# Fitting a helical minibinder to an H-NS family protein

How do you grip a surface where greasy patches are interrupted by charges and exposed backbone? This site on an H-NS histone family protein from Falsigemmobacter poses that problem. Along one helix, small nonpolar residues sit among tyrosines, acids and lysines, while nearby loops offer more rings and hydrogen-bonding groups. A binder must cover the first kind of surface without stranding the polar atoms of the second.

The target sequence: MSAPLLTREDLRDLPLEELKELQKIINSAVDDYYKLQVEKALAEAQQVADKYGVDVADVISGLQKSETKKQARATRAKKAPKIKYQHPYNRSLSWTGRGRTPTWIEDLLEGGMTMDELRVE

The starting design, a three-helix minibinder of 86 residues: SEELERALRYNRRYRRVFERAGLPPELQRHLDRIFSRMERILEAMRERERRGEISEERIEKQLMAFDIIWYIFFAILRRLRRRARQ

Structure prediction before any mutation:
């Protein structure tokens, strides 16, 4: 077993403020570790997309179009209605369940999702 | 947080969608590996949040990347389903 680089005795005499600062530094390093893991997952997804002819720029553009799509002056409800359904990866798209089914839901259903999978729970 | 619990729920739901999609075995294995990595990261974030070791701002930033990864997965699925209909 390799010896640890730092032990509790190494830190024993430090003031509380310095211990807290070290804790913040360590937490930031752990943050960086998981950020790298997320970046690796994204890179792997992009590699698969490339293999199957899915343009990464097209994916990003699609997200931007959904996000910048004219925010309806959605009918000003007298009361803010509760949403019942939420788009899984475009947080600006939601639906109360009332009225005509939105196009984004129809697209997702065609892609293999079910209405139950879109519910906000 | 509610955001992390929702992300875990969605990642598991999406994994089931792809398991049922009848994908080529090599693609299925590749996506499953990515889904597993994403689940482990989300679980680690939830544990760190319970311990006060990660800020809400950091969680939000990392979850944005998950939205992009899920979008890519569904774009791949949509493309494969379009080809199957031709």

All structures and effects on binding here are a prediction model's presumably reasonable guesses, not measurements. Each trial mutates the incumbent, meaning the best binder so far, and is compared with it.

## 1. Y71→A + L80→V

Does Y71→A + L80→V render the binder less effective? No, it is predicted to be more effective, and becomes the incumbent, carrying both mutations forward.

On binder helix 3, Y71 lies against target V59 and Y89. Alanine keeps Y89 and meets target L63 in place of V59, while position 80 stays on target Y52. Less bulk may let the helix settle more comfortably, though neither mutation can be credited alone.

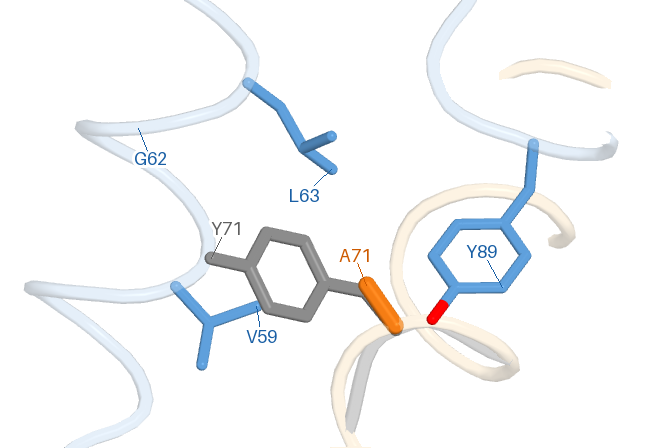
Y71→A, with the old side chain gray, the new one orange, and target V59, G62, L63 and Y89 blue. In every panel, a dashed line is a polar contact in that particular model; only those that persist from model to model count as bonds in the text.

## 2. P24→N + I69→L

Judge the P24→N + I69→L variant: does predicted binding drop? No, it holds steady, and the incumbent stays.

In a binder loop, N24 hydrogen-bonds to target Y52, which proline only grazes. On helix 3, leucine covers target A41 and L42 just as isoleucine does. The new hydrogen bond brings no evident benefit, perhaps because it merely replaces one with water.

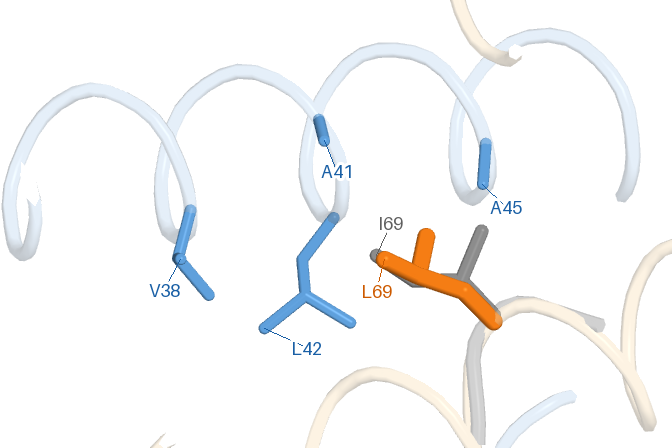
I69→L beside target V38, A41, L42 and A45.

## 3. D67→A + R79→K

Briefly: D67→A + R79→K and binding? No predicted effect, so neither is kept.

Alanine largely gives up D67's contact with target Y89. Farther along helix 3, lysine still rests on target V54 and moves the hydrogen bond from the backbone of target Y52 to that of G53. One long, positive donor seems able to replace another.

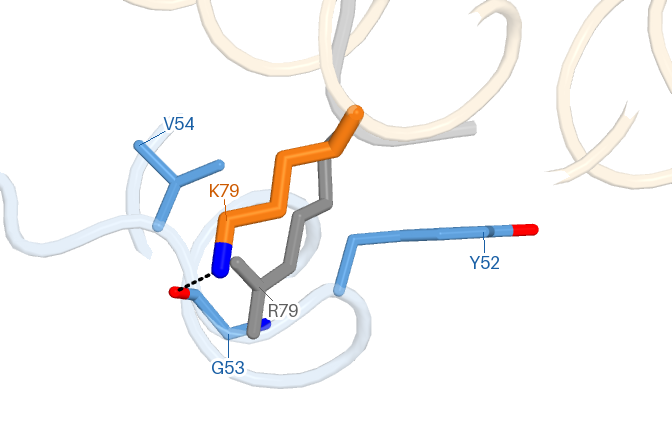
R79→K near target Y52, G53 and V54.

## 4. L27→V + I76→F

Does L27→V + I76→F make the binder less effective? Yes, predicted binding weakens, and the pair is discarded.

Position 27 on helix 2 keeps touching target Y52. On helix 3, I76 nestles among target V48, A49 and V54, whereas phenylalanine keeps V48 but trades the others for Y52. The broad ring may fit this patch poorly, although the shorter V27 could also contribute.

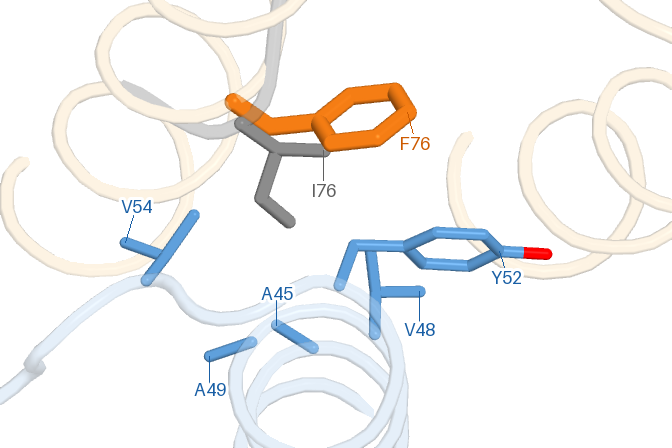
I76→F among target A45, V48, A49, Y52 and V54.

## 5. E3→N + D67→Y

Consider E3→N + D67→Y: does modelled binding fall? No, it stays level, leaving the incumbent in place.

E3, at the start of helix 1, only brushes target R91, and asparagine finds no lasting partner. Tyrosine at 67 keeps the contact with target Y89 and also lies against R91, without apparent reward.

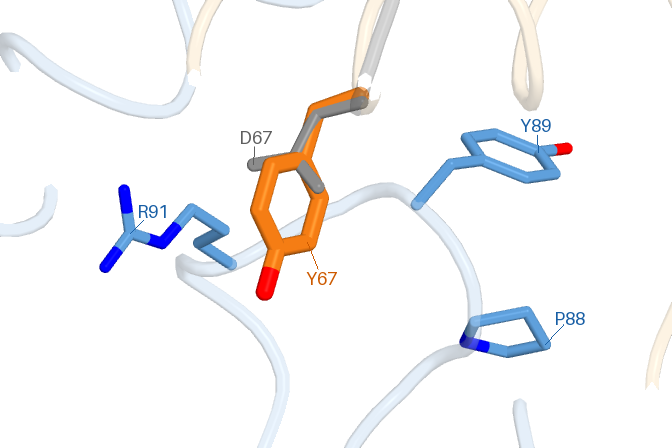
D67→Y beside target P88, Y89 and R91.

## 6. I41→V

In short, what does I41→V do to binding? Essentially nothing, by prediction, so I41 stays.

This helix 2 isoleucine touches target Y34, Q37 and V38. Valine, a carbon smaller, loses Q37 but retains the tyrosine and valine, suggesting that the nonpolar part of the contact is sufficient.

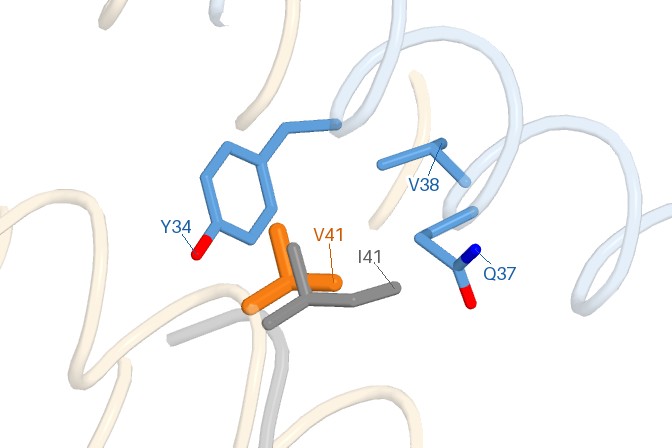
I41→V against target Y34, Q37 and V38.

## 7. R37→M

Does R37→M leave the binder less effective? No, it is predicted to be about equally effective, and is not adopted.

From helix 2, R37 hydrogen-bonds to target Q37, covers A41 and forms a salt bridge with E44. Methionine loses the polar links and lies against target K40 and A41. A long nonpolar chain may compensate, or those links may be worth little in water.

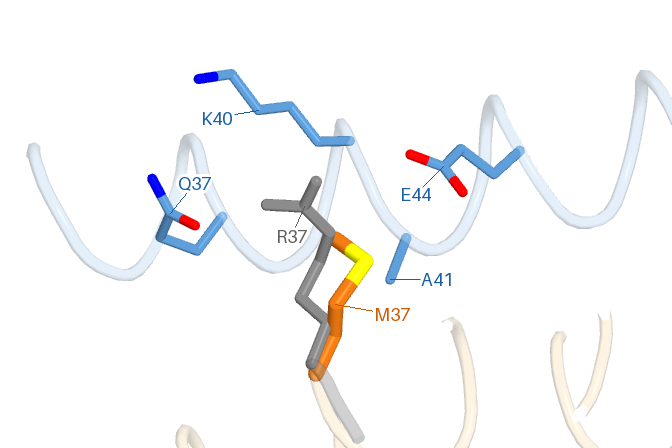
R37→M with target Q37, K40, A41 and E44.

## 8. R37→W + R48→D

Judge R37→W + R48→D: does computed binding drop? Yes, it drops, and the incumbent stands.

Tryptophan keeps a hydrogen bond to target Q37 but loses the salt bridge to E44. Later in helix 2, R48 touches target V30 and Y34 and pairs with D31; aspartate retains only Y34, now with a hydrogen bond. Putting an acid near target D31 plausibly hurts, though tryptophan may share the blame.

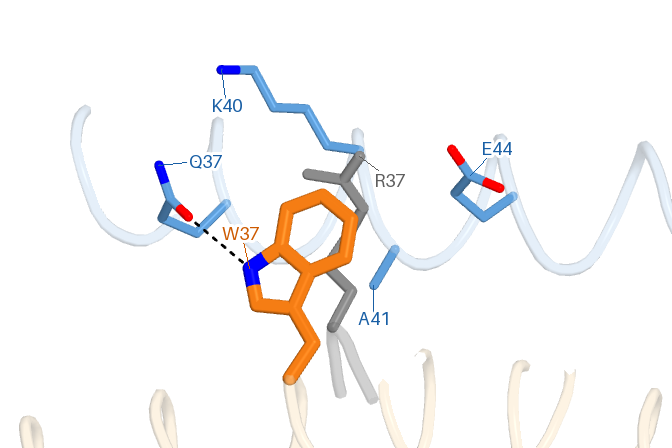
R37→W facing target Q37, K40, A41 and E44.

## 9. M38→L

Briefly: M38→L and binding? No change is predicted, and methionine remains.

Either side chain at this helix 2 position only skims target A41. Exchanging similarly sized nonpolar residues at such a marginal contact probably alters little that the target encounters.

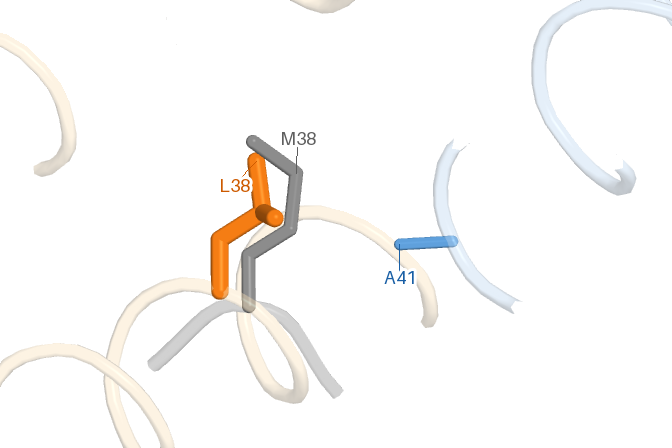
M38→L near target A41.

## 10. R81→E

Is the binder less effective with R81→E? No, it is expected to bind about as well, and the incumbent holds.

Near the end of helix 3, R81 donates a hydrogen bond to the backbone of target E110. Glutamate loses that bond and scarcely reaches target E110 and G111. Tolerance of a charge reversal suggests that this contact is peripheral.

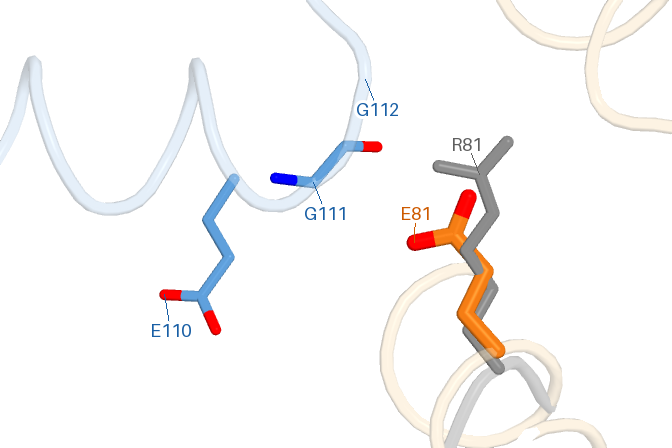
R81→E beside target E110, G111 and G112.

## 11. V17→Q + I69→A

Take V17→Q + I69→A: does predicted binding decline? No, it holds steady, and neither mutation goes forward.

On helix 1, glutamine largely surrenders V17's contacts with target G112 and M113. Alanine at 69 likewise withdraws from target A41 and L42. However, the binder's neighboring I68 picks up target L42 and L63, which may offset the loss.

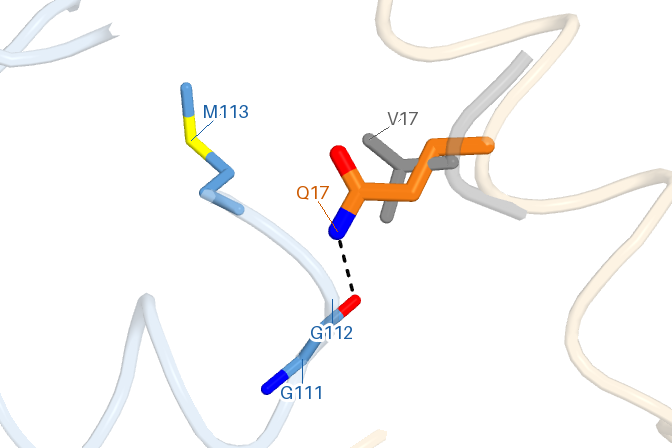
V17→Q near target G111, G112 and M113.

## 12. R79→K

What about R79→K alone? It has no predicted effect on binding, so arginine stays.

As in trial 3, the hydrogen bond shifts from the backbone of target Y52 to G53, and contact with V54 survives. This target loop apparently accepts either donor.

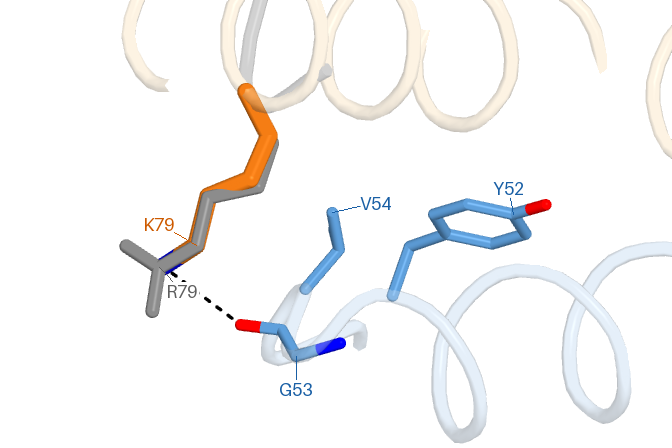
R79→K alongside target Y52, G53 and V54.

## 13. Y10→D

Does Y10→D render the binder less effective? No, modelled binding is about equal, and Y10 is retained.

The helix 1 tyrosine leans on target P88, while aspartate just grazes target R91. Meanwhile, binder Y14 gains a hydrogen bond to the backbone of target P88, and binder F74 moves against that proline, possibly covering for the missing ring.

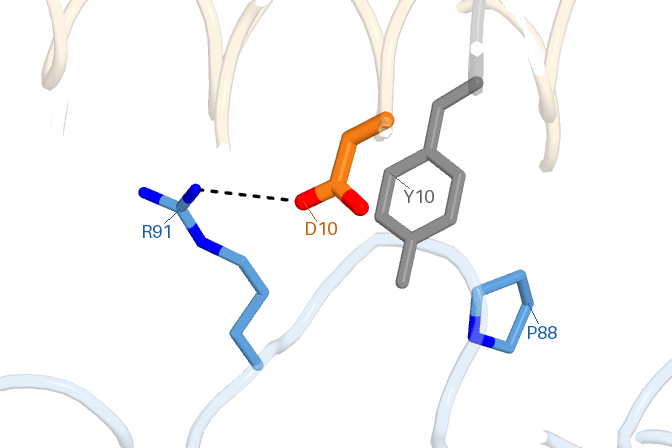
Y10→D with target P88 and R91.

## 14. R48→H + R79→K

Judge the R48→H + R79→K variant: does predicted binding drop? Yes, it falls, and the pair is set aside.

Histidine hydrogen-bonds to target Y34 but loses V30 and the salt bridge to D31. Lysine behaves as before. Since R79→K alone is neutral, R48→H is the likely cause. Together with trial 8, this suggests that a bond to target Y34 cannot replace arginine's reach and charge.

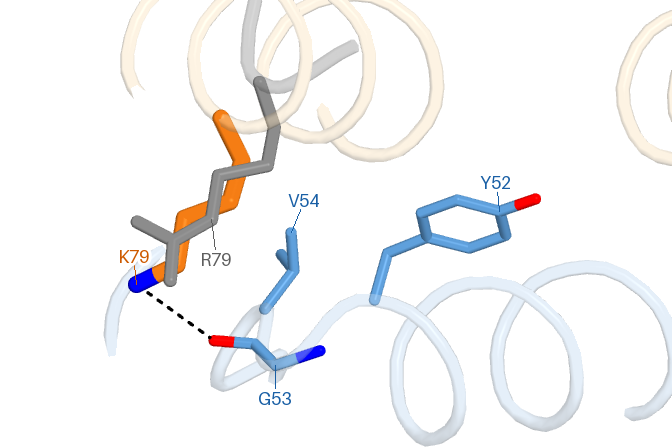
R79→K next to target Y52, G53 and V54.

## 15. R83→W

In brief: R83→W and binding? No computed effect, so the incumbent continues.

At the tip of helix 3, R83 rests on target Y52 and hydrogen-bonds to its backbone. Tryptophan makes no persistent target contact. Helix ends are often mobile, which may explain why these interactions seem dispensable.

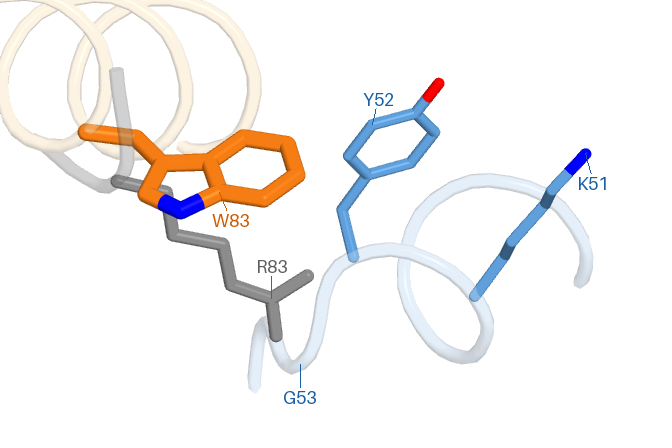
R83→W near target K51, Y52 and G53.

## 16. A71→W + F74→I

Does A71→W + F74→I make the binder less effective? Yes, it is predicted to bind less well, and is dropped.

Both helix 3 positions lose target Y89. Tryptophan retains target L63, while isoleucine also abandons F74's contacts with target L108 and M113, merely brushing D107. Crowding at 71 would agree with trial 1, but this pair cannot separate that from the change at 74.

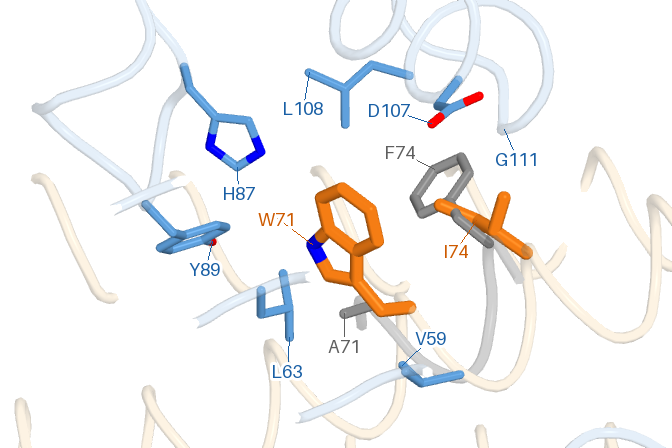
A71→W + F74→I amid target V59, L63, Y89, D107 and L108.

## 17. Y10→D + F74→M

Consider Y10→D + F74→M: does expected binding slip? No, it holds, and the incumbent is unchanged.

Y10's contact with target P88 disappears, as do F74's with target Y89, L108 and M113, and neither replacement finds a steady partner. The contacts do not explain this tolerance. It does suggest that losing the F74 ring is not enough to account for trial 16.

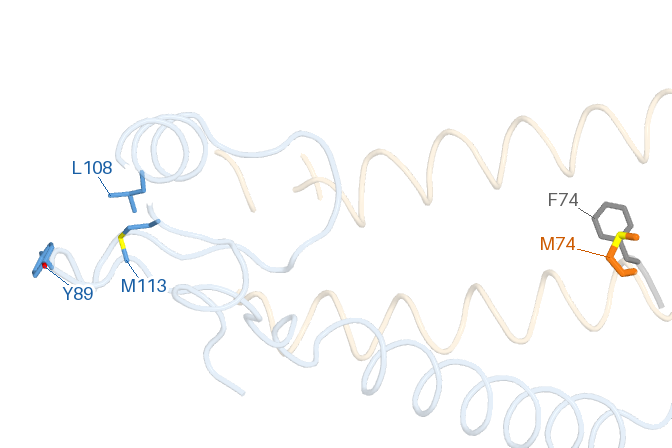
F74→M with target Y89, L108 and M113.

## 18. R58→F

Briefly: R58→F and binding? It improves predicted binding, and the variant becomes the incumbent.

Early in helix 3, R58 hardly reaches target D31. Phenylalanine settles against both D31 and K35 of the target, and binder E53 gains contact with target N27, though some contacts with target Y89 and G112 fade. Charged side chains have nonpolar stems that a ring can cover, which may explain the gain. Removing a positive charge near target K35 could also help.

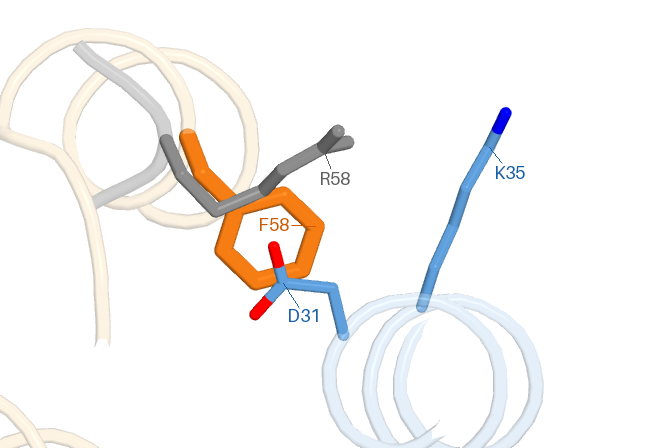
R58→F beside target D31 and K35.

## What this target wants

The best design carries R58→F + Y71→A + L80→V. It is predicted to bind better than the starting design, with a confidently modelled interface.

Its sequence: SEELERALRYNRRYRRVFERAGLPPELQRHLDRIFSRMERILEAMRERERRGEISEEFIEKQLMAFDIIWAIFFAILRRVRRRARQ

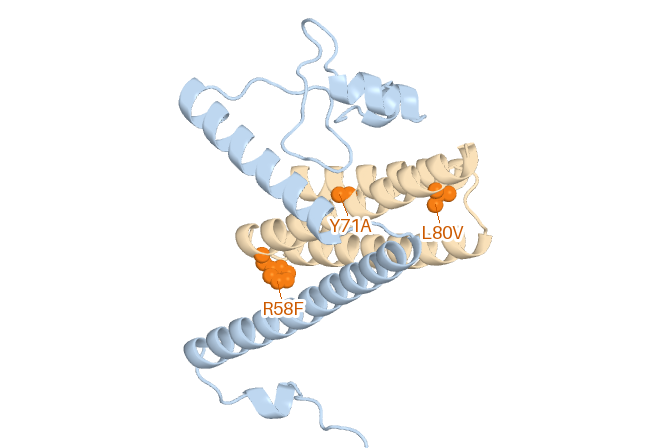
The final complex, with the target pale blue, the binder pale orange, and the side chains of R58→F, Y71→A and L80→V as orange spheres.

The predictions favor a largely nonpolar core. Binder I41 meets target Y34 and V38, while binder F66, I69, I72, F73 and I76 follow the target helix from V38 to A49. Binder Y14, W70, A71 and F74 cover the target's P88 and Y89 loop. Several of these positions are never mutated, so their importance is inferred from contacts alone.

Around that core, the predictions favor arginine at binder position 48 to pair with target D31, and phenylalanine at 58 to lie against target D31 and K35. They also favor a small residue at 71 together with valine at 80, and aliphatic side chains like the original L27 and I76. Binder positions 10, 37, 67, 81 and 83 tolerate quite different chemistry, and 38, 41 and 79 accept conservative swaps.

The changes to avoid appear to be shorter side chains lacking a positive charge at 48 and bulky rings at 71 or 76, with the caveat that each warning comes from paired mutations.